User: The target is intraflagellar transport protein 140 homolog, from Neoptera, possibly a single domain.

Target sequence: MYVWIQLYFGGDKIKAMKCLLKSGDTDKIIFFAGVSRMKEIYVMAANYLQSSDWKSQPELLKSIISFYSKGKAPHLLANFYVSCAQ

Starting minibinder: SMMEWILEHAAKHVIDIIEEKEKQGKESPKKNKKYRKAIREIKRALKKIKKDSDSDDSDSSSSSSSSISPGATLVELLREAVKVLKILLKN

Folding the sequences together gives this model.
């Protein structure tokens, strides 16, 4: 059983996300953010994915846009669109 | 293509913000109509690019060079959509 799962069911989703981000497990980060239903966690996931090599992986780009939208972060999403246009 | 997908989602995002502002009563309906029109033009241009890339019809002159680089055109359309988005977000 992963430590972040225990933290999630213990109600501390932010600590769980921080732990998961330290692992660098992109697939787990995307999954956790997708089920979190928390704006802050969506933005944390999108920020992490944007620091990765998203330009070579179109699925990461879709996740970044989706998570910024779910995180209600339109200024961050606008800046990401600028990066896409480069 | 990925740029087409991005542009569709940027256009949708602009509309979502316009609707949010209309719900809150924070913007002039005249300005929102102008922004909706700009996004509609961008969507129409995107549809034309998609249709031209699917067509083997060459009756339109290929010397229409402004439409020959669909990737560059898509990037310019995205930049226009982002300009509208940034204007809406300045409030």
């Amino acid at each position: 059983m992963y430590v972040w799962i225990q933290l999630y069911f213990g109600g501390d989703k932010i600590k769980a996300m921080k732990c998961l981000l330290k692992s660098g497990d992109t697939d787990k980060i995307i999954f956790f953010a997708g089920v979190s239903r928390m704006k802050e966690i969506y933005v944390m996931a999108a920020n992490y994915l944007q620091s990765s090599d998203w330009k070579s992986q179109p699925e990461l780009l879709k996740s970044i846009i989706s998570f910024y939208s779910k995180g209600k972060a339109p200024h961050l999403l606008a800046n990401f669109y600028v990066s896409c246009a480069q | 293509s990925m740029m087409e997908w991005i542009l569709e989602h940027a256009a949708k995002h602009v509309i979502d913000i316009i609707e949010e502002k209309e719900k809150q009563g924070k913007e002039s309906p005249k300005k929102n109509k102008k922004y909706r029109k700009a996004i509609r033009e961008i969507k129409r241009a995107l549809k034309k690019i998609k249709k031209d890339s699917d067509s083997d019809d060459s009756d339109s002159s290929s010397s229409s060079s402004s439409s020959i680089s669909p990737g560059a055109t898509l990037v310019e359309l995205l930049r226009e959509a982002v300009k509208v988005l940034k204007i809406l977000l300045k409030n």

Expert: All structures and binding effects here are computed, not measured.

User: Predicted gain, loss or no change from p.Leu78Tyr in the binder?

Expert: A large predicted loss. Leu78, in binder helix 3, rests against target Cys84 and Ala85. With tyrosine, no reliable binding arrangement emerges; this starting design may struggle to accommodate the ring.

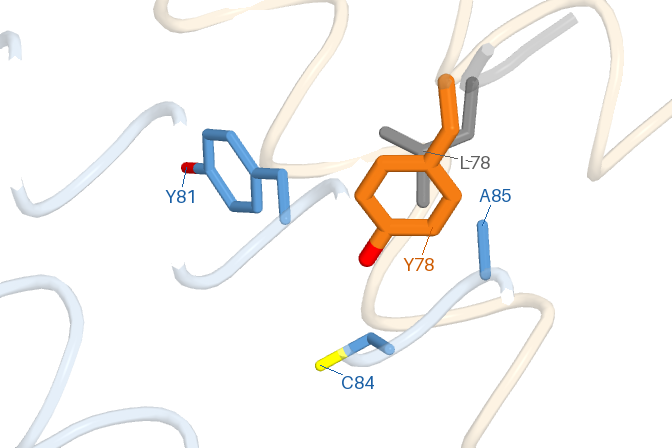
p.Leu78Tyr by target Tyr81, Cys84 and Ala85, with the old side chain gray, the new one orange and target residues blue. Throughout, dashed lines are the polar contacts of just the one model drawn; the text goes by what most predictions agree on, which may be fewer bonds.

User: Would the p.Val82Phe candidate be expected to bind less well than the reference, our best design so far?

Expert: Yes, far less well. Binder Val82, in helix 3, sits against target Tyr81. Phenylalanine leaves the placement uncertain, perhaps because it needs too much room.

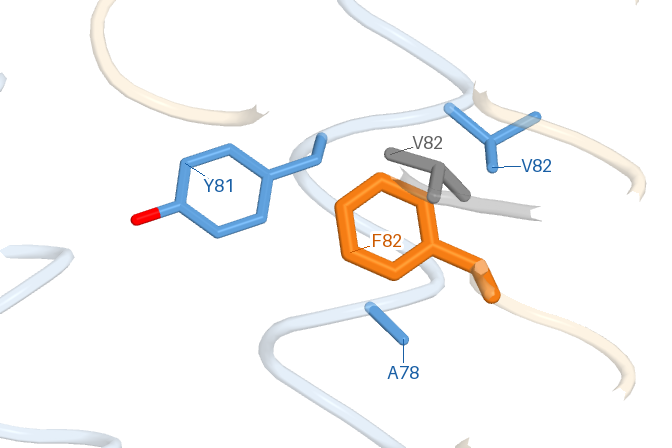
p.Val82Phe by target Ala78, Tyr81 and Val82.

User: Is the predicted effect of p.Met2Arg + p.Trp5His on affinity positive, negative or null?

Expert: Strongly negative. In binder helix 1, Met2 touches target Pro58, Leu61 and Lys62, while Trp5 covers Lys62 and Ile65. Both replacements are more polar and the complex becomes doubtful, but neither can be blamed individually.

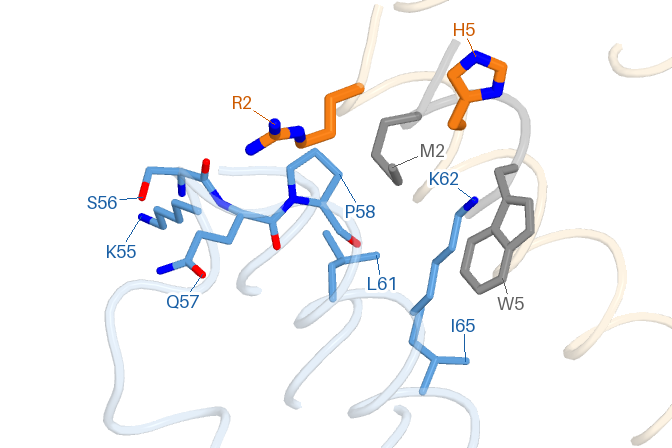
p.Met2Arg + p.Trp5His, overlaid on the earlier pose, by target Pro58, Leu61, Lys62 and Ile65.

User: Does p.Ile6Arg hurt modelled binding?

Expert: Yes, severely. Binder Ile6, in helix 1, nestles among target Leu61, Tyr81 and Cys84. Arginine yields no dependable complex, probably because a long, charged side chain suits this hydrophobic patch poorly.

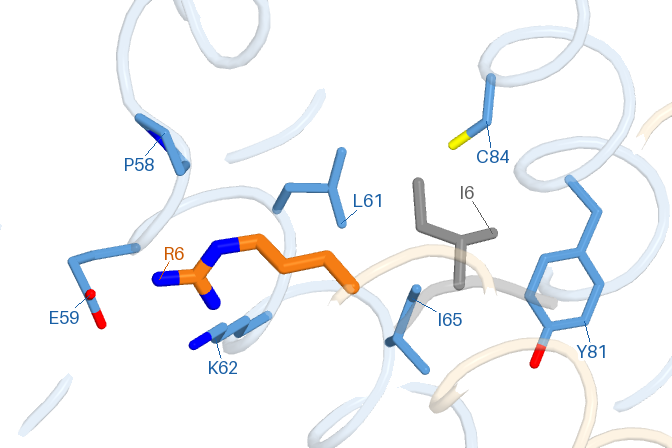
p.Ile6Arg, overlaid on the earlier pose, by target Leu61, Ile65, Tyr81 and Cys84.

User: Should p.Val82Tyr + p.Leu89Phe be considered a predicted downgrade?

Expert: Yes, a large one. Binder Val82 meets target Tyr81, and Leu89, further along helix 3, meets Pro74 and His75. The candidate has no convincing placement. Another ring at binder position 82 is suspect, though Phe89 may contribute.

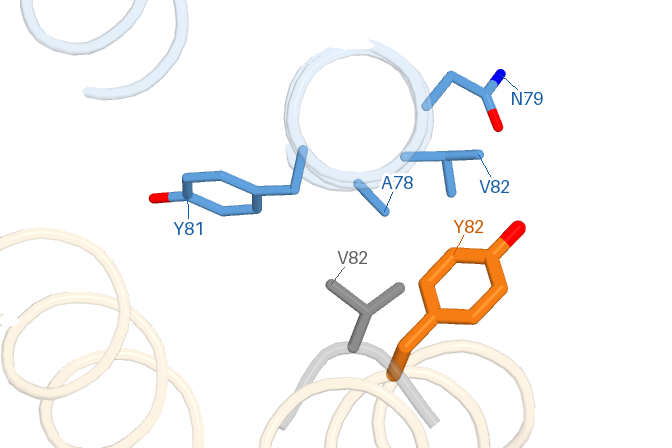
p.Val82Tyr, overlaid on the earlier pose, by target Ala78, Asn79, Tyr81 and Val82.

User: What is the predicted verdict on p.Ile6Val: help, hindrance or neither?

Expert: Neither, really. Valine keeps the contacts with target Leu61, Tyr81 and Cys84 and also touches Ile65. A smaller branched hydrophobe seems sufficient, but the starting design stays the reference.

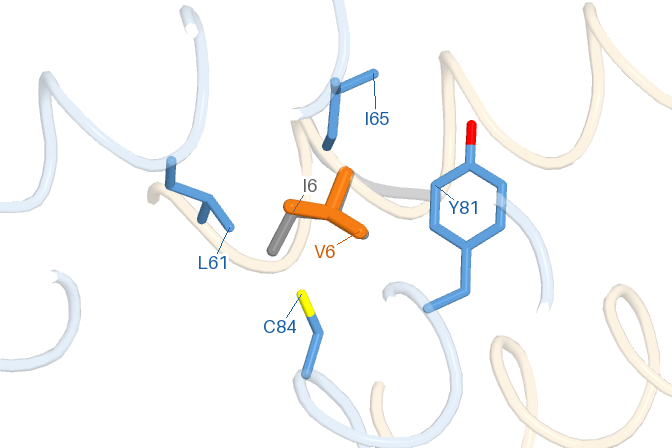
p.Ile6Val by target Leu61, Ile65, Tyr81 and Cys84.

User: Gain, loss or no change expected from p.Trp5Gln?

Expert: Essentially no change is expected. Tryptophan lies against target Lys62 and Ile65, whereas glutamine only grazes Leu61. Binder Met2 trades Leu61 and Lys62 for target Trp54, and binder His9 picks up Ile65, which may compensate.

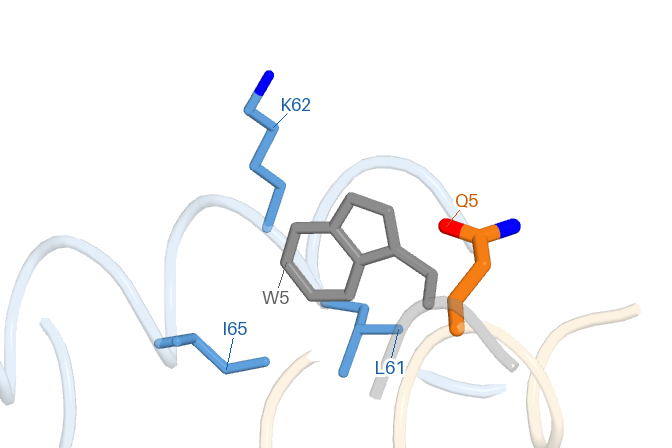
p.Trp5Gln by target Leu61, Lys62 and Ile65.

User: Would p.Met2Trp + p.Val75Ile be predicted to bind less well?

Expert: Yes, less well. Binder Met2 lies against target Pro58, Leu61 and Lys62, and Val75, in helix 3, against Ala85. Both mutations add bulk, and the docking becomes uncertain; either could be responsible.

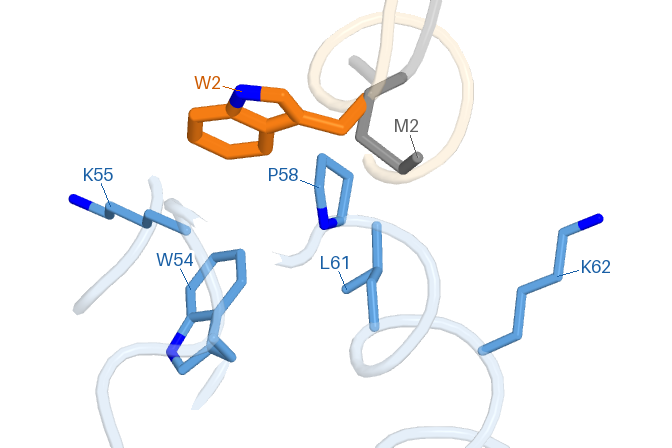
p.Met2Trp by target Trp54, Pro58, Leu61 and Lys62.

User: Is the computed effect of p.Ile6Met + p.Arg79Asn positive, negative or null?

Expert: Strongly negative. Binder Ile6 occupies the hydrophobic patch, and Arg79, in helix 3, hydrogen-bonds to the backbone of target Ala85. Shorter asparagine might not reach, but with both changed and no trustworthy structure, the cause is unclear.

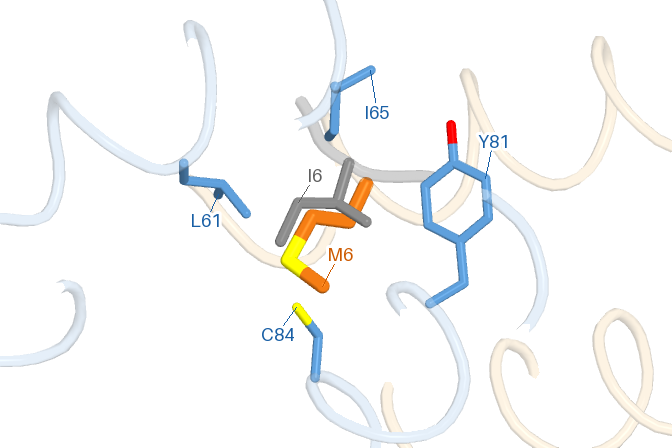
p.Ile6Met by target Leu61, Ile65, Tyr81 and Cys84.

User: Does p.Met3Lys hurt predicted binding?

Expert: Yes, severely. Binder Met3, in helix 1, only brushes target Cys84, yet lysine leaves no credible complex. That faint contact does not explain the loss.

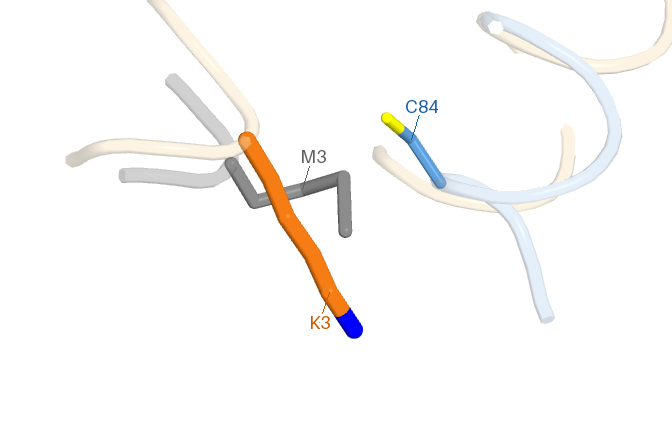
p.Met3Lys by target Cys84.

User: Is p.Ile6Met alone an expected downgrade?

Expert: Yes, a downgrade, though milder than when paired with p.Arg79Asn. Isoleucine's fit against target Leu61, Tyr81 and Cys84 gives way to an uncertain placement. Methionine is hydrophobic too, so a compact, branched shape probably matters.

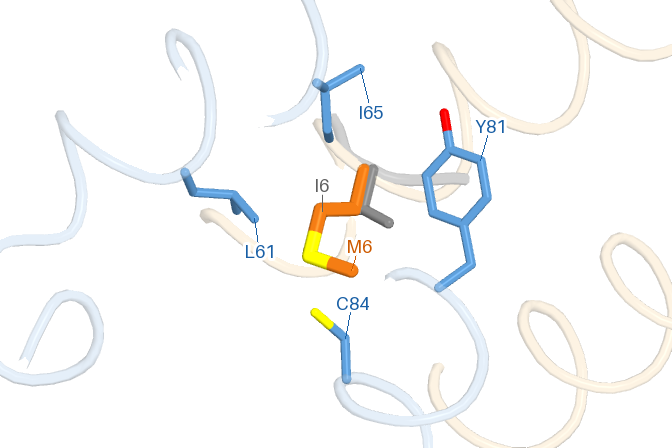
p.Ile6Met by target Leu61, Ile65, Tyr81 and Cys84.

User: Is p.Ser67Asp predicted to be a help, a hindrance or neither?

Expert: Neither. In this binder loop, serine and aspartate alike lack any lasting target contact. Binder Lys86 gains a contact with target Ala78, without evident benefit.

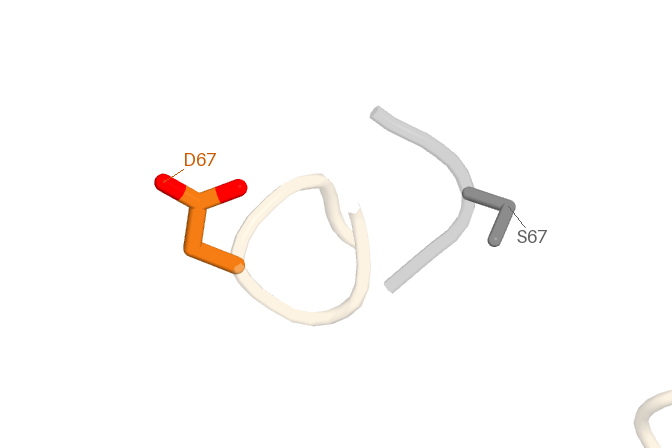
p.Ser67Asp, with the old binder overlaid on the new pose and no target residue near enough to draw.

User: Predicted gain, loss or no change from p.His13Thr?

Expert: A predicted gain. Binder His13, in helix 1, leans on target Pro74 and Leu77. Threonine instead hydrogen-bonds to Tyr81, while binder Ile17 reaches Pro74. A small hydroxyl-bearing side chain seems well suited beside that tyrosine. This becomes the reference.

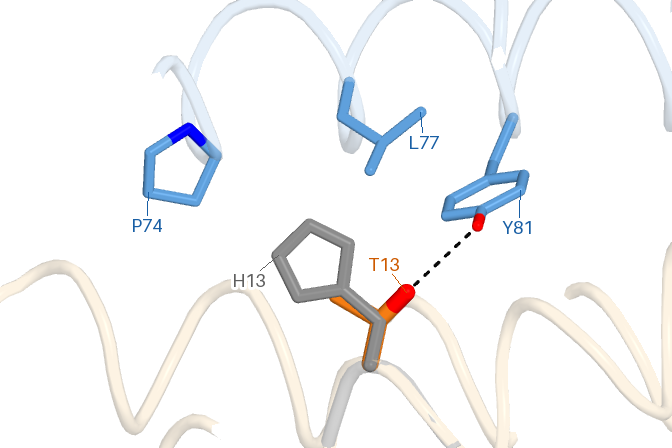
p.His13Thr by target Pro74, Leu77 and Tyr81.

User: Would p.Met2Arg + p.Leu78Tyr be expected to bind less well than that reference?

Expert: No, about as well. Binder Arg2 keeps target Pro58 and Leu61 but loses Lys62. Tyr78 retains Tyr81 and Ala85, drops Cys84 and hydrogen-bonds to Tyr81's backbone.

Elsewhere, binder Thr13 exchanges its hydrogen bond for contacts with target Pro74 and Ala78, and binder Asp16 reaches Pro74. Binder Ile6 and Val75 lose Cys84 and Ala85, respectively. Both mutations appeared in much poorer candidates earlier, so context evidently matters. Neither is kept.

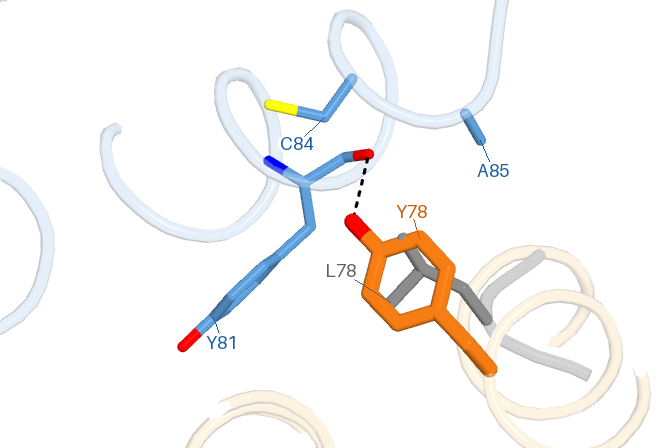
p.Leu78Tyr by target Tyr81, Cys84 and Ala85.

User: Is the modelled effect of p.Leu85Tyr positive, negative or null?

Expert: Negative. Binder Leu85, in helix 3, contacts target Ala78 and Tyr81. Tyrosine keeps both, touches Pro74 and hydrogen-bonds to its backbone. However, binder Ile17 loses Pro74 and Leu78 loses Tyr81, suggesting that the ring disturbs neighbouring packing.

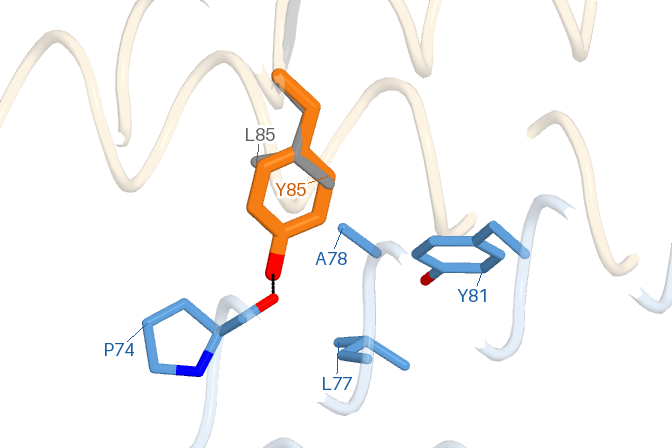
p.Leu85Tyr by target Pro74, Leu77, Ala78 and Tyr81.

User: Does p.Ile6Val + p.Lys86Phe hurt predicted binding?

Expert: No, it helps. Binder Val6 preserves isoleucine's contacts. In helix 3, Lys86 only skims target Ala78, Asn79 and Val82, whereas phenylalanine settles against them. The backbone of binder Ala10 also gains a hydrogen bond to target Tyr81. Since p.Ile6Val was neutral in the starting design, the new hydrophobic ring is the likelier cause. Both mutations enter the reference.

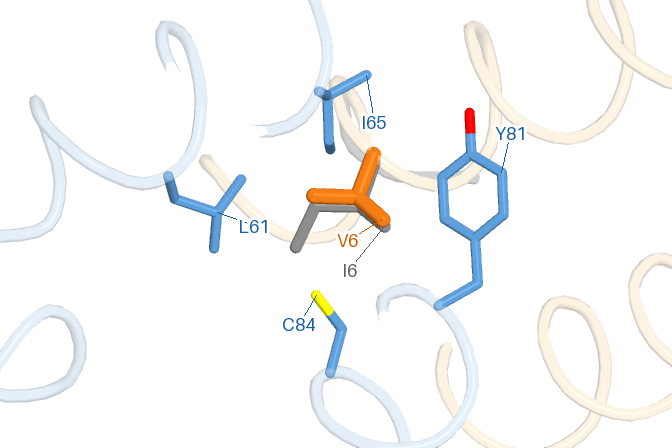
p.Ile6Val by target Leu61, Ile65, Tyr81 and Cys84.

User: Should p.Trp5Tyr + p.Val82Ile be considered a predicted downgrade?

Expert: No, an upgrade. Binder Tyr5 covers target Leu61, Lys62 and Ile65, as tryptophan does in the reference. Binder Ile82 keeps target Tyr81 and also reaches target Val82. Binder His9 takes over Ile65 from Val6, while Ala10 loses its hydrogen bond and Leu78 its contact with Tyr81. Isoleucine may fill space without a ring's bulk, but the two contributions cannot be separated. Both are kept.

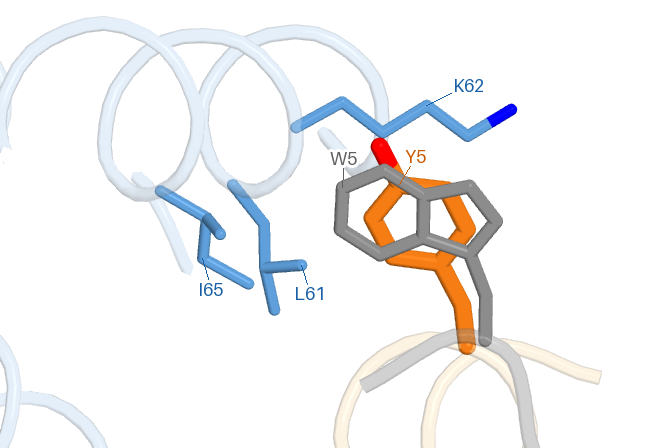
p.Trp5Tyr by target Leu61, Lys62 and Ile65.

User: Which design is best overall?

Expert: That last candidate, carrying p.Trp5Tyr + p.Ile6Val + p.His13Thr + p.Val82Ile + p.Lys86Phe. It is predicted to bind far better than the start, with a confidently modelled interface.

Final sequence: SMMEYVLEHAAKTVIDIIEEKEKQGKESPKKNKKYRKAIREIKRALKKIKKDSDSDDSDSSSSSSSSISPGATLVELLREAIKVLFILLKN

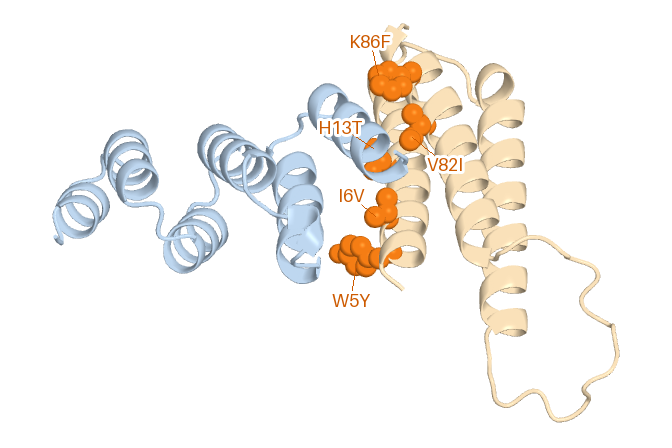
The whole final complex, with the target pale blue, the binder pale orange and side chains differing from the start as orange spheres.

User: What does this target want from a binder?

Expert: The predictions favor hydrophobic packing from helices 1 and 3 around target Tyr81. Binder Val6, Ala10, Ile82 and Leu85 surround it, while Thr13 and the backbone of His9 hydrogen-bond to it. Binder positions 6 and 82 favor valine or isoleucine, 13 a small hydroxyl-bearing residue, and 86 probably an aromatic ring against target Ala78 and Val82.

At the edges, binder Met2 and Tyr5 cover the area around target Leu61, though position 5 also tolerates glutamine. Binder Leu78 meets target Cys84 and Ala85, Arg79 bonds to Ala85's backbone, and Leu89 covers Pro74 and His75.

The predictions argue against arginine or methionine at binder position 6, lysine at 3, rings at 82 and tyrosine at 85. Tyrosine at 78 is risky, tolerated only alongside Arg2 and Thr13.